Client: My target is a response regulator from Aquimarina. The site mixes greasy side chains and an exposed strand edge with lysines and arginine. How does a nanobody satisfy both kinds of chemistry?

Target: MLKPINILISEDENLNFVLLQKLLQRIIKSPLNIQHAINGKEAVEFCTQDTDLILMDIEMPIMNGFDASEILKQRYPNIPIIIQTAHCSKDHRLKAKKLGCNAFLAKPIIRKDFESLVSYILPAVAAC

Starting nanobody: QVQLQESGGGLVQAGGSLRLSCAASGRTFSIKIMGWFRQAPGKEREFVAAIMLPGDSTKYVDSVKGRFTISRDNSKNTVYLEMNSLKPEDTAVYYCGALKWYITITPDEDDYDYWGQGTQVTVSS

Predicted structure:
């Protein structure tokens, strides 16, 4: 009997969400629950203590990913947050690192790098 | 709380080989990326190679592709740089760096949290 893996994806572009969903479905063999937040406010609202991983885009309407990550790290310090963005400036990398985010993924997401990172952060989900 | 110790530098003839080692000690579980930079006299420190410890993905500067190989020892916190077909232009002080944070772009010098003291590599004609 496998516990479901609960992943929150905060991403305002549908094509990017579908890509991440397909990547996760490929690497996670346990039952997988994915919630989709389209802005940082929804990400803060949808996250619970049962959330196992947060994939957070930085540039989102209403509340950006940095502001959401700050709130979520204060509320749930042990839930890993992976930042993903097309904007890989040094200032963005330093801000994400200072907030305690667990990784910073440049878009476009490379499958092998994403799979290695998720398997590292969630070792119970290793394929095979 | 991480210390890095380079070794394996020295004088070698052009066309020769060297293997550099970088041993990490302290709170090494936090390290996600280890890499090599080099600095020739009067030049800025330049990226050589990096390895992402989850999954062992590697990156190289173009001038060393096919000649240098970065690898690691799974039982130890040690990263290697095997340098083959060495050229006089490879002469530099080689620095090991460690980064506590996973990023998928090639990390620049300012991203690294820890540095070793460097090991001299001199390639004679």
């Amino acid at each position: 009997m496998l516990k479901p893996i609960n992943i929150l994806i905060s991403e305002d572009e549908n094509l990017n969400f579908v890509l991440l969903q397909k990547l996760l479905q490929r690497i996670i063999k346990s039952p997988l629950n994915i919630q989709h937040a389209i802005n940082g406010k929804e990400a803060v609202e949808f996250c619970t203590q049962d959330t196992d991983l947060i994939l957070m885009d930085i540039e989102m309407p209403i509340m950006n990913g940095f502001d959401a990550s700050e709130i979520l790290k204060q509320r749930y310090p042990n839930i890993p947050i992976i930042i993903q963005t097309a904007h890989c400036s040094k200032d963005h990398r330093l801000k994400a690192k200072k907030l305690g985010c667990n990784a910073f993924l440049a878009k476009p997401i490379i499958r092998k790098d994403f799979e290695s990172l998720v398997s590292y952060i969630l070792p119970a989900v290793a394929a095979c | 709380q991480v210390q890095l110790q380079e070794s394996g530098g020295g004088l070698v003839q052009a066309g020769g080989s060297l293997r550099l080692s970088c041993a990490a000690s302290g709170r090494t579980f936090s390290i996600k990326i280890m890499g090599w930079f080099r600095q020739a006299p009067g030049k800025e420190r330049e990226f050589v190679a990096a390895i992402m410890l989850p999954g062992d993905s590697t990156k190289y500067v173009d001038s060393v592709k096919g000649r240098f190989t970065i690898s690691r020892d799974n039982s130890k916190n040690t990263v290697y740089l095997e340098m083959n077909s060495l050229k006089p232009e490879d002469t530099a002080v080689y620095y090991c760096g460690a980064l506590k944070w996973y990023i998928t772009i090639t990390p620049d010098e300012d991203d690294y949290d820890y540095w070793g003291q460097g090991t001299q590599v001199t390639v004679s004609s």

Consultant: It starts mainly with CDR3, which pairs with that strand and offers acids to the positive charges. All structures and outcomes here are computed, with none tested experimentally. Numbering is sequential along each chain, not an antibody scheme. Mutations are always the binder's, and each variant is built on and compared with the reference, the best design so far.

Client: In CDR3, Pro107 has no steady contact and Asp108 salt-bridges the target's Lys90 and Arg93. So, p.Pro107Gly with p.Asp108Glu: good idea or bad for binding?

Consultant: Good; predicted affinity rises, and this becomes the reference. Glu108 packs against the target's Arg93 without either bridge, while binder Lys59 gains one to target Asp113. Contact-free Gly107 may let the loop resettle.

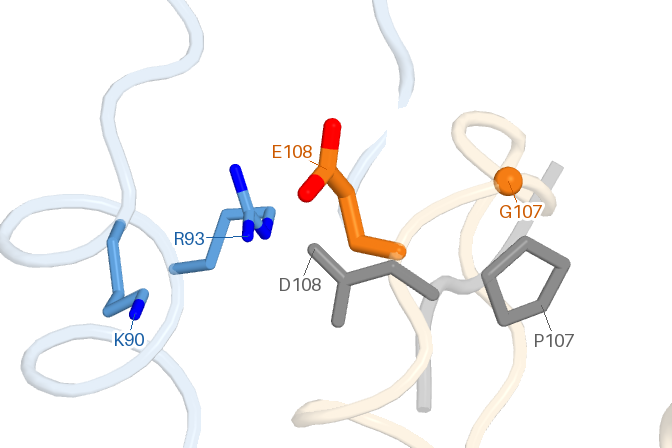
Binder p.Asp108Glu and p.Pro107Gly near target Lys90 and Arg93, with old side chains gray, new ones orange and target residues blue. Throughout, dashed lines are the polar contacts of just the one model drawn; the text counts only contacts that most of the models share.

Client: CDR3's Trp101 lies against the target's Arg93, Ala96, Lys97, Ala103 and Phe104; Tyr102 against its Ala103, Leu105 and Leu117. Do p.Trp101Tyr and p.Tyr102Phe sacrifice binding strength?

Consultant: Yes, heavily, by prediction. No reliable pose emerges. The smaller ring at 101 may cover that patch poorly, though both mutations are suspects.

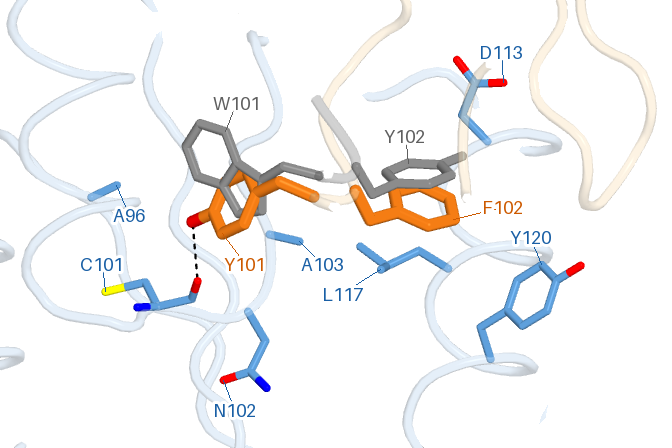
Binder p.Trp101Tyr and p.Tyr102Phe near target Ala96, Ala103 and Leu117.

Client: CDR3's Asp110, Asp111 and Asp113 bridge the target's Lys90, Arg93 and Lys97, respectively. Claim: p.Asp110Gly, p.Asp111Glu and p.Asp113Tyr make a better binder. Agree?

Consultant: Disagree; modelled binding is far worse, and placement is uncertain. Removing two acids probably leaves the target's lysines without partners.

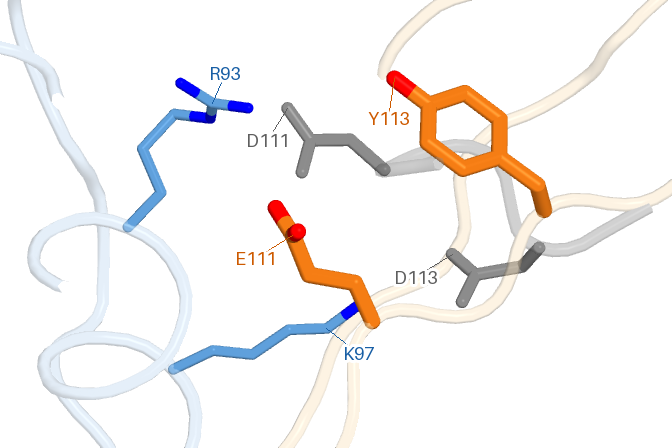
Binder p.Asp111Glu and p.Asp113Tyr, overlaid on the reference pose, with target Arg93 and Lys97.

Client: CDR3's Ile103 touches the target's Arg93 and Phe104, and Glu108 its Arg93. With p.Ile103Asp and p.Glu108Gln, is less affinity retained?

Consultant: Yes, much less is expected, with no dependable pose. A carboxylate beside the target's Phe104 may be costly, as may neutralizing Glu108.

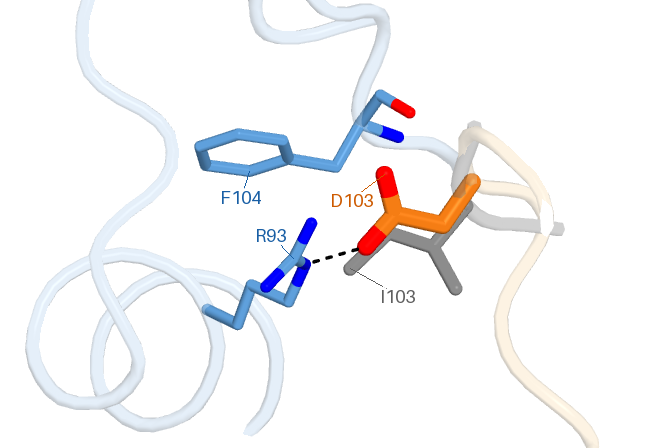
Binder p.Ile103Asp near target Arg93 and Phe104.

Client: CDR1's Lys32 hydrogen-bonds to the target's Tyr120. Would p.Lys32Leu hurt, combined with p.Ile103Arg beside target Arg93 and p.Asp110Asn at the bridge to target Lys90?

Consultant: Yes, it's predicted to hurt badly, and no pose is trustworthy. Adding a positive charge and removing an acid plausibly suit this basic patch poorly.

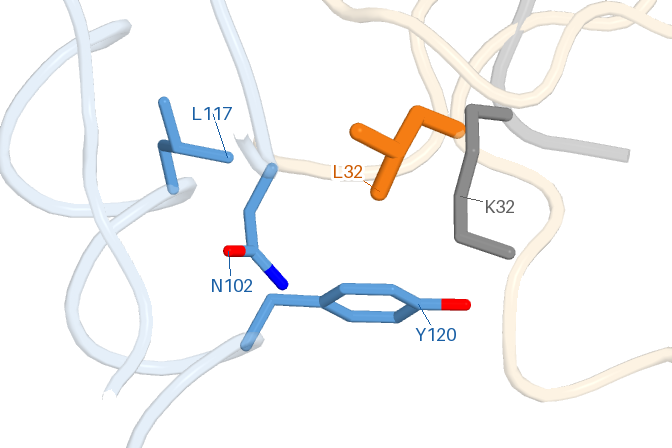
Binder p.Lys32Leu near target Asn102, Leu117 and Tyr120.

Client: CDR2's Gly55 grazes the target's Lys112 and Ser116, and binder Asp113 bridges target Lys97. How would binding shift with p.Gly55Leu and p.Asp113Thr?

Consultant: It would likely weaken. Leu55 reaches the target's Glu115 and Ser116, but Thr113 holds nothing steadily. The extra CDR2 packing apparently doesn't repay the lost bridge.

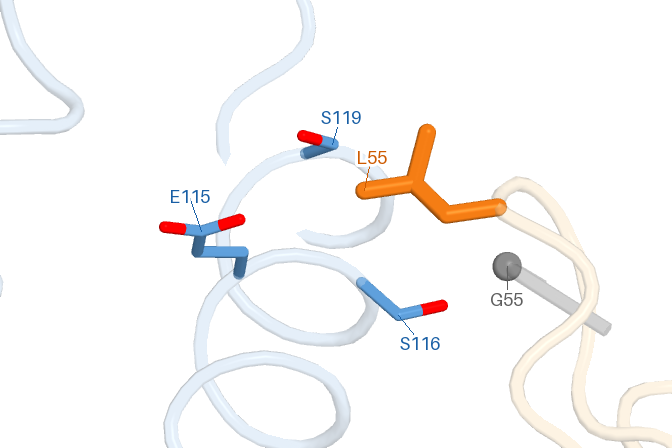
Binder p.Gly55Leu near target Glu115, Ser116 and Ser119.

Client: CDR3's Thr104 hydrogen-bonds to the target's backbone at Phe104 and Ala106. Take p.Thr104Tyr, with p.Gly55Ala at the rim and p.Trp101Ile at the tryptophan's broad contact: good idea or bad?

Consultant: Bad; computed binding drops sharply, leaving no credible pose. Isoleucine lacks tryptophan's flat face, and tyrosine could crowd the strand pairing.

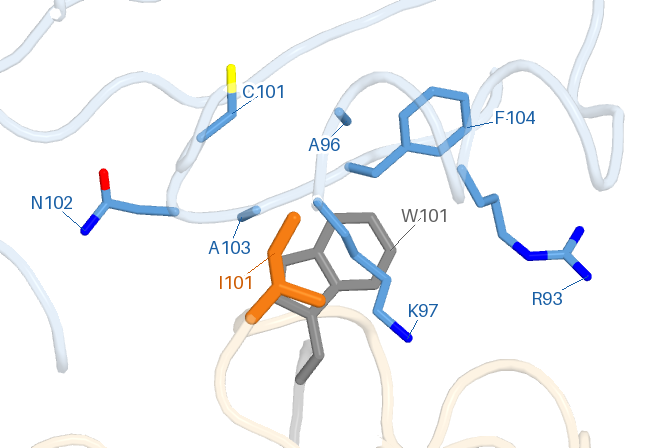
Binder p.Trp101Ile near target Arg93, Ala96, Lys97 and Phe104.

Client: CDR2's Asp56 just brushes the target's Lys112, while Trp101 also hydrogen-bonds to the backbone of target Cys101. Do p.Asp56Ser and p.Trp101Phe sacrifice strength?

Consultant: Yes, a great deal in the prediction. Ser56 stays marginal. Phe101 still occupies the patch but loses the hydrogen bond and the target's Arg93, suggesting that the indole's size and NH both matter.

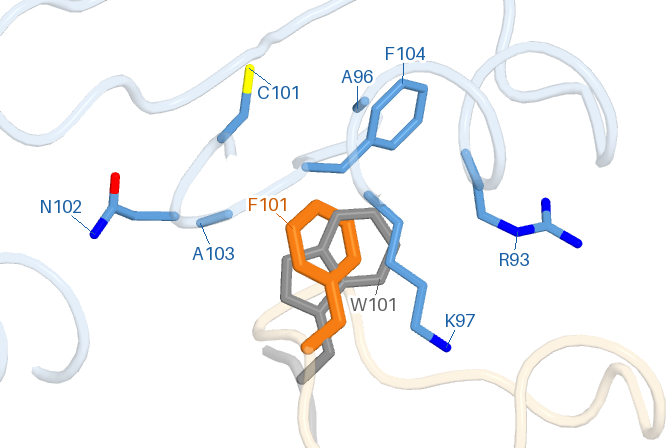
Binder p.Trp101Phe near target Arg93, Lys97, Cys101 and Phe104.

Client: CDR2's Pro54 skims the target's Ser116; CDR3's Ile105 contacts its Cys88, Phe104 and Ala106. Claim: p.Pro54Ile with p.Ile105Val binds better. Agree?

Consultant: Agree, it's predicted to, and becomes the reference. Ile54 packs against the target's Ser116 and Tyr120, and Val105 against its Cys88 and Arg93. Better nonpolar fit may outweigh the hydrogen bonds that binder Lys32 and Tyr102 lose.

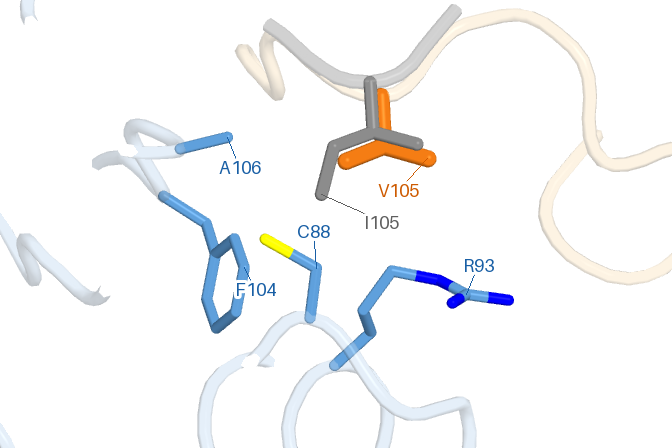
Binder p.Ile105Val near target Cys88, Arg93, Phe104 and Ala106.

Client: Ile103 still touches the target's Arg93 and Phe104, and binder Asp113 its Lys97. Do p.Ile103Val and p.Asp113Glu retain less affinity?

Consultant: Yes, far less in the model. Both keep their partners, so local contacts don't explain it. Elsewhere, binder Val105 loses its packing and Ile54 leaves target Ser116, perhaps reflecting a shifted fit.

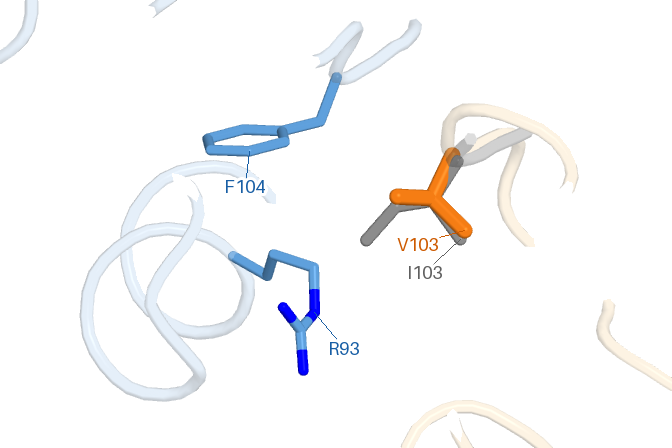
Binder p.Ile103Val near target Arg93 and Phe104.

Client: Ile54 rests on the target's Ser116 and Tyr120, with Gly55 hardly touching. Would p.Ile54Val and p.Gly55Pro hurt?

Consultant: Yes, severely, the prediction says. Pro55 meets the target's Ser116, but Val54 loses its Tyr120. Valine may be too short, or proline too restrictive for the turn.

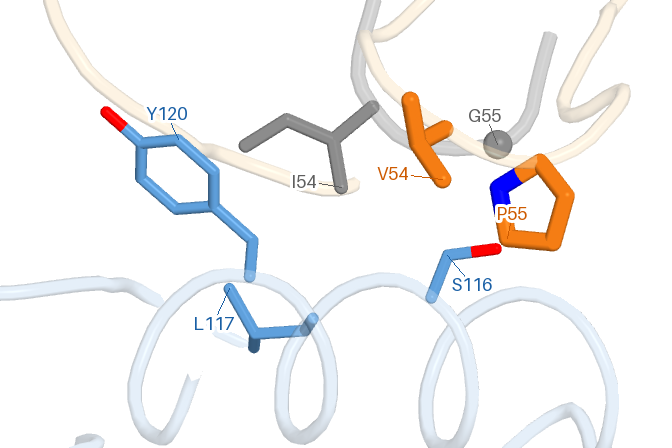
Binder p.Ile54Val and p.Gly55Pro near target Ser116, Leu117 and Tyr120.

Client: Thr104 pairs with the target's strand and touches its Leu105; Gly55 remains peripheral. How would binding shift with p.Gly55Tyr and p.Thr104Asn?

Consultant: It would likely weaken greatly. Asn104 keeps the hydrogen bonds and Tyr55 reaches target Ser116, but binder Lys32, Ile54 and Val105 each lose some packing. Bulk at 55 may displace them.

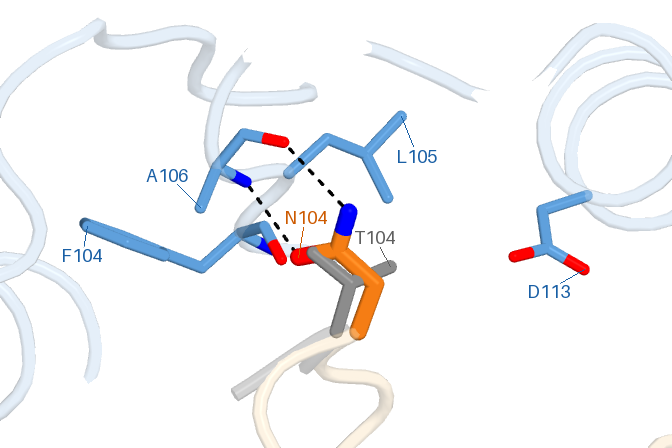
Binder p.Thr104Asn near target Phe104, Leu105, Ala106 and Asp113.

Client: Tyr102 covers the target's Ala103, Leu105 and Leu117, and Asp110 bridges its Lys90. Are p.Tyr102Phe and p.Asp110Glu a good idea or bad?

Consultant: Bad; expected binding drops. Phe102 keeps those contacts, while Glu110 switches its bridge to the target's Arg93. The longer acid may be misplaced, though the missing hydroxyl could also count.

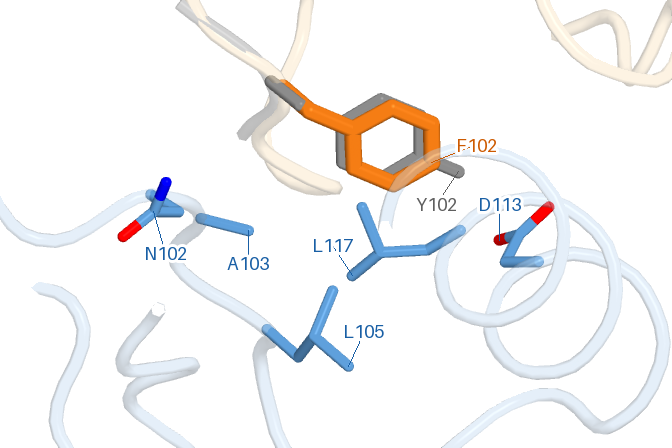
Binder p.Tyr102Phe near target Ala103, Leu105 and Leu117.

Client: At that same ring and bridge, do p.Tyr102Asn and p.Asp110Tyr sacrifice strength?

Consultant: Yes, the predicted loss is large. Asn102 keeps its backbone pairing but loses the target's Ala103 and Leu105; Tyr110 touches its Lys90 without a bridge. Nonpolar cover and charge pairing probably both suffer.

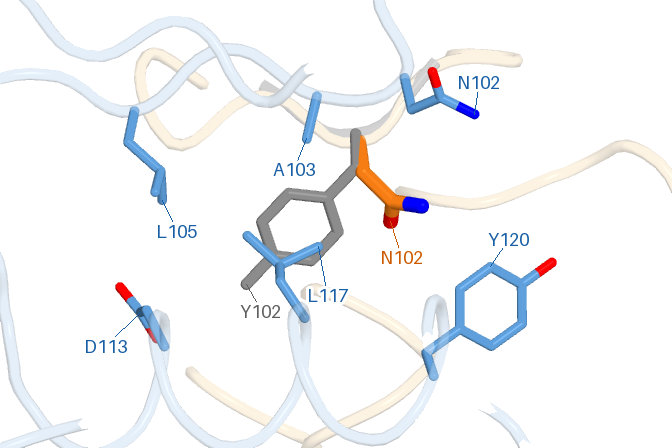
Binder p.Tyr102Asn near target Ala103, Leu105 and Leu117.

Client: Gly55 sits by the target's Lys112 and Ser116, and Ile103 on its Arg93 and Phe104. Claim: p.Gly55Ser with p.Ile103Trp binds better. Agree?

Consultant: Disagree; it's modelled as much worse, without a convincing pose. Tryptophan may not fit at 103, and serine may strain the CDR2 turn.

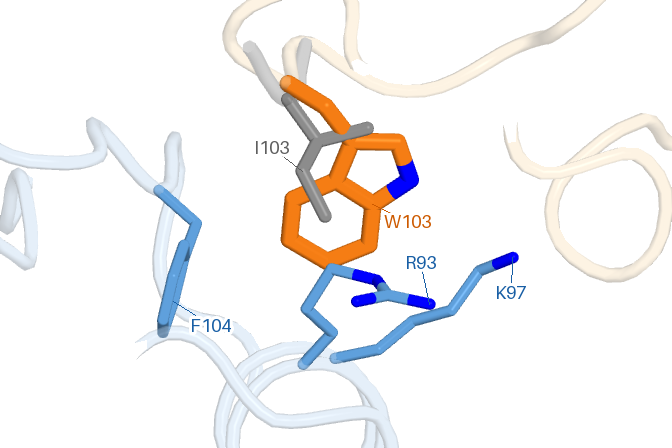
Binder p.Ile103Trp near target Arg93, Lys97 and Phe104.

Client: CDR1's Ile31 and CDR3's Lys100 have no steady contacts, unlike Ile103 against target Arg93 and Phe104. Do p.Ile31Thr, p.Lys100Asp and p.Ile103Ser retain less affinity?

Consultant: No, predicted affinity is higher, making this the reference. Thr31 and Asp100 make no steady contacts and Ser103 scarcely touches, so contacts don't explain the gain. Swapping lysine for an acid might suit the nearby positive charges, but no mutation is isolated.

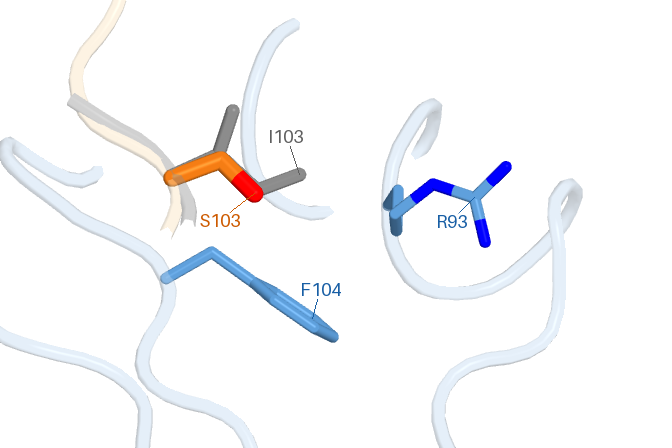
Binder p.Ile103Ser near target Arg93 and Phe104.

Client: Asp56 now has no steady partner, and Ser103 only grazes the target's Arg93 and Phe104. Would p.Asp56Gly and p.Ser103Thr hurt?

Consultant: No, likely no real effect, so the reference stays. Gly56 makes no steady contact, and Thr103 hydrogen-bonds to the backbone of target Phe104, perhaps merely replacing a bond to water.

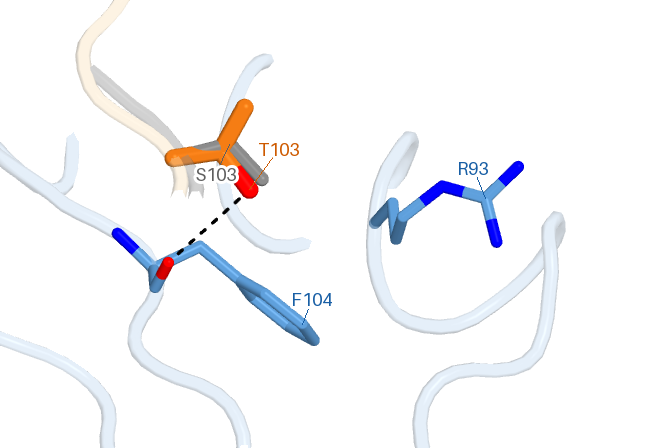
Binder p.Ser103Thr near target Arg93 and Phe104.

Client: Which design comes out best?

Consultant: The one carrying p.Ile31Thr, p.Pro54Ile, p.Lys100Asp, p.Ile103Ser, p.Ile105Val, p.Pro107Gly and p.Asp108Glu. It is predicted to bind far better than the start, with a confidently modelled interface.

Its sequence: QVQLQESGGGLVQAGGSLRLSCAASGRTFSTKIMGWFRQAPGKEREFVAAIMLIGDSTKYVDSVKGRFTISRDNSKNTVYLEMNSLKPEDTAVYYCGALDWYSTVTGEEDDYDYWGQGTQVTVSS

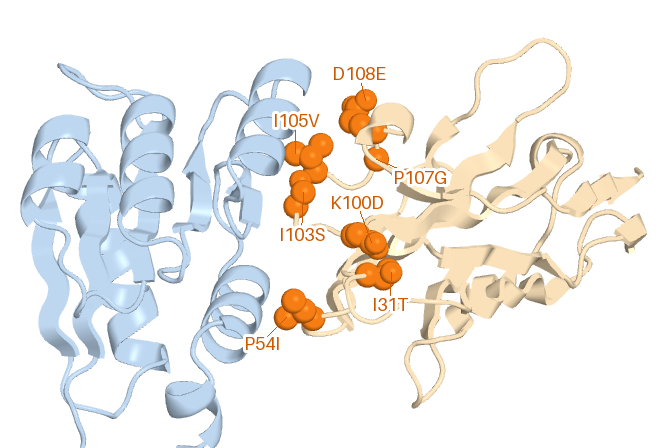
The final complex, with the target pale blue, the binder pale orange and side chains differing from the start as orange spheres.

Client: What does this target want from a binder?

Consultant: The predictions favor a CDR3 that pairs with the target's strand through Tyr102 and Thr104. Binder Trp101 supplies a broad ring and a hydrogen-bond donor, and Tyr102 covers the target's Leu105 and Leu117. Short acids at binder 110, 111 and 113 meet target Lys90, Arg93 and Lys97. Branched nonpolar side chains complete the fit: Ile54 against target Tyr120, and Val105 against target Cys88. Binder 103 accepts a small hydroxyl side chain.

They disfavor shrinking Trp101, removing or lengthening those three acids, replacing Gly55, and putting bulk or charge at 103. Since mutations always come in groups here, each single-position preference remains an inference.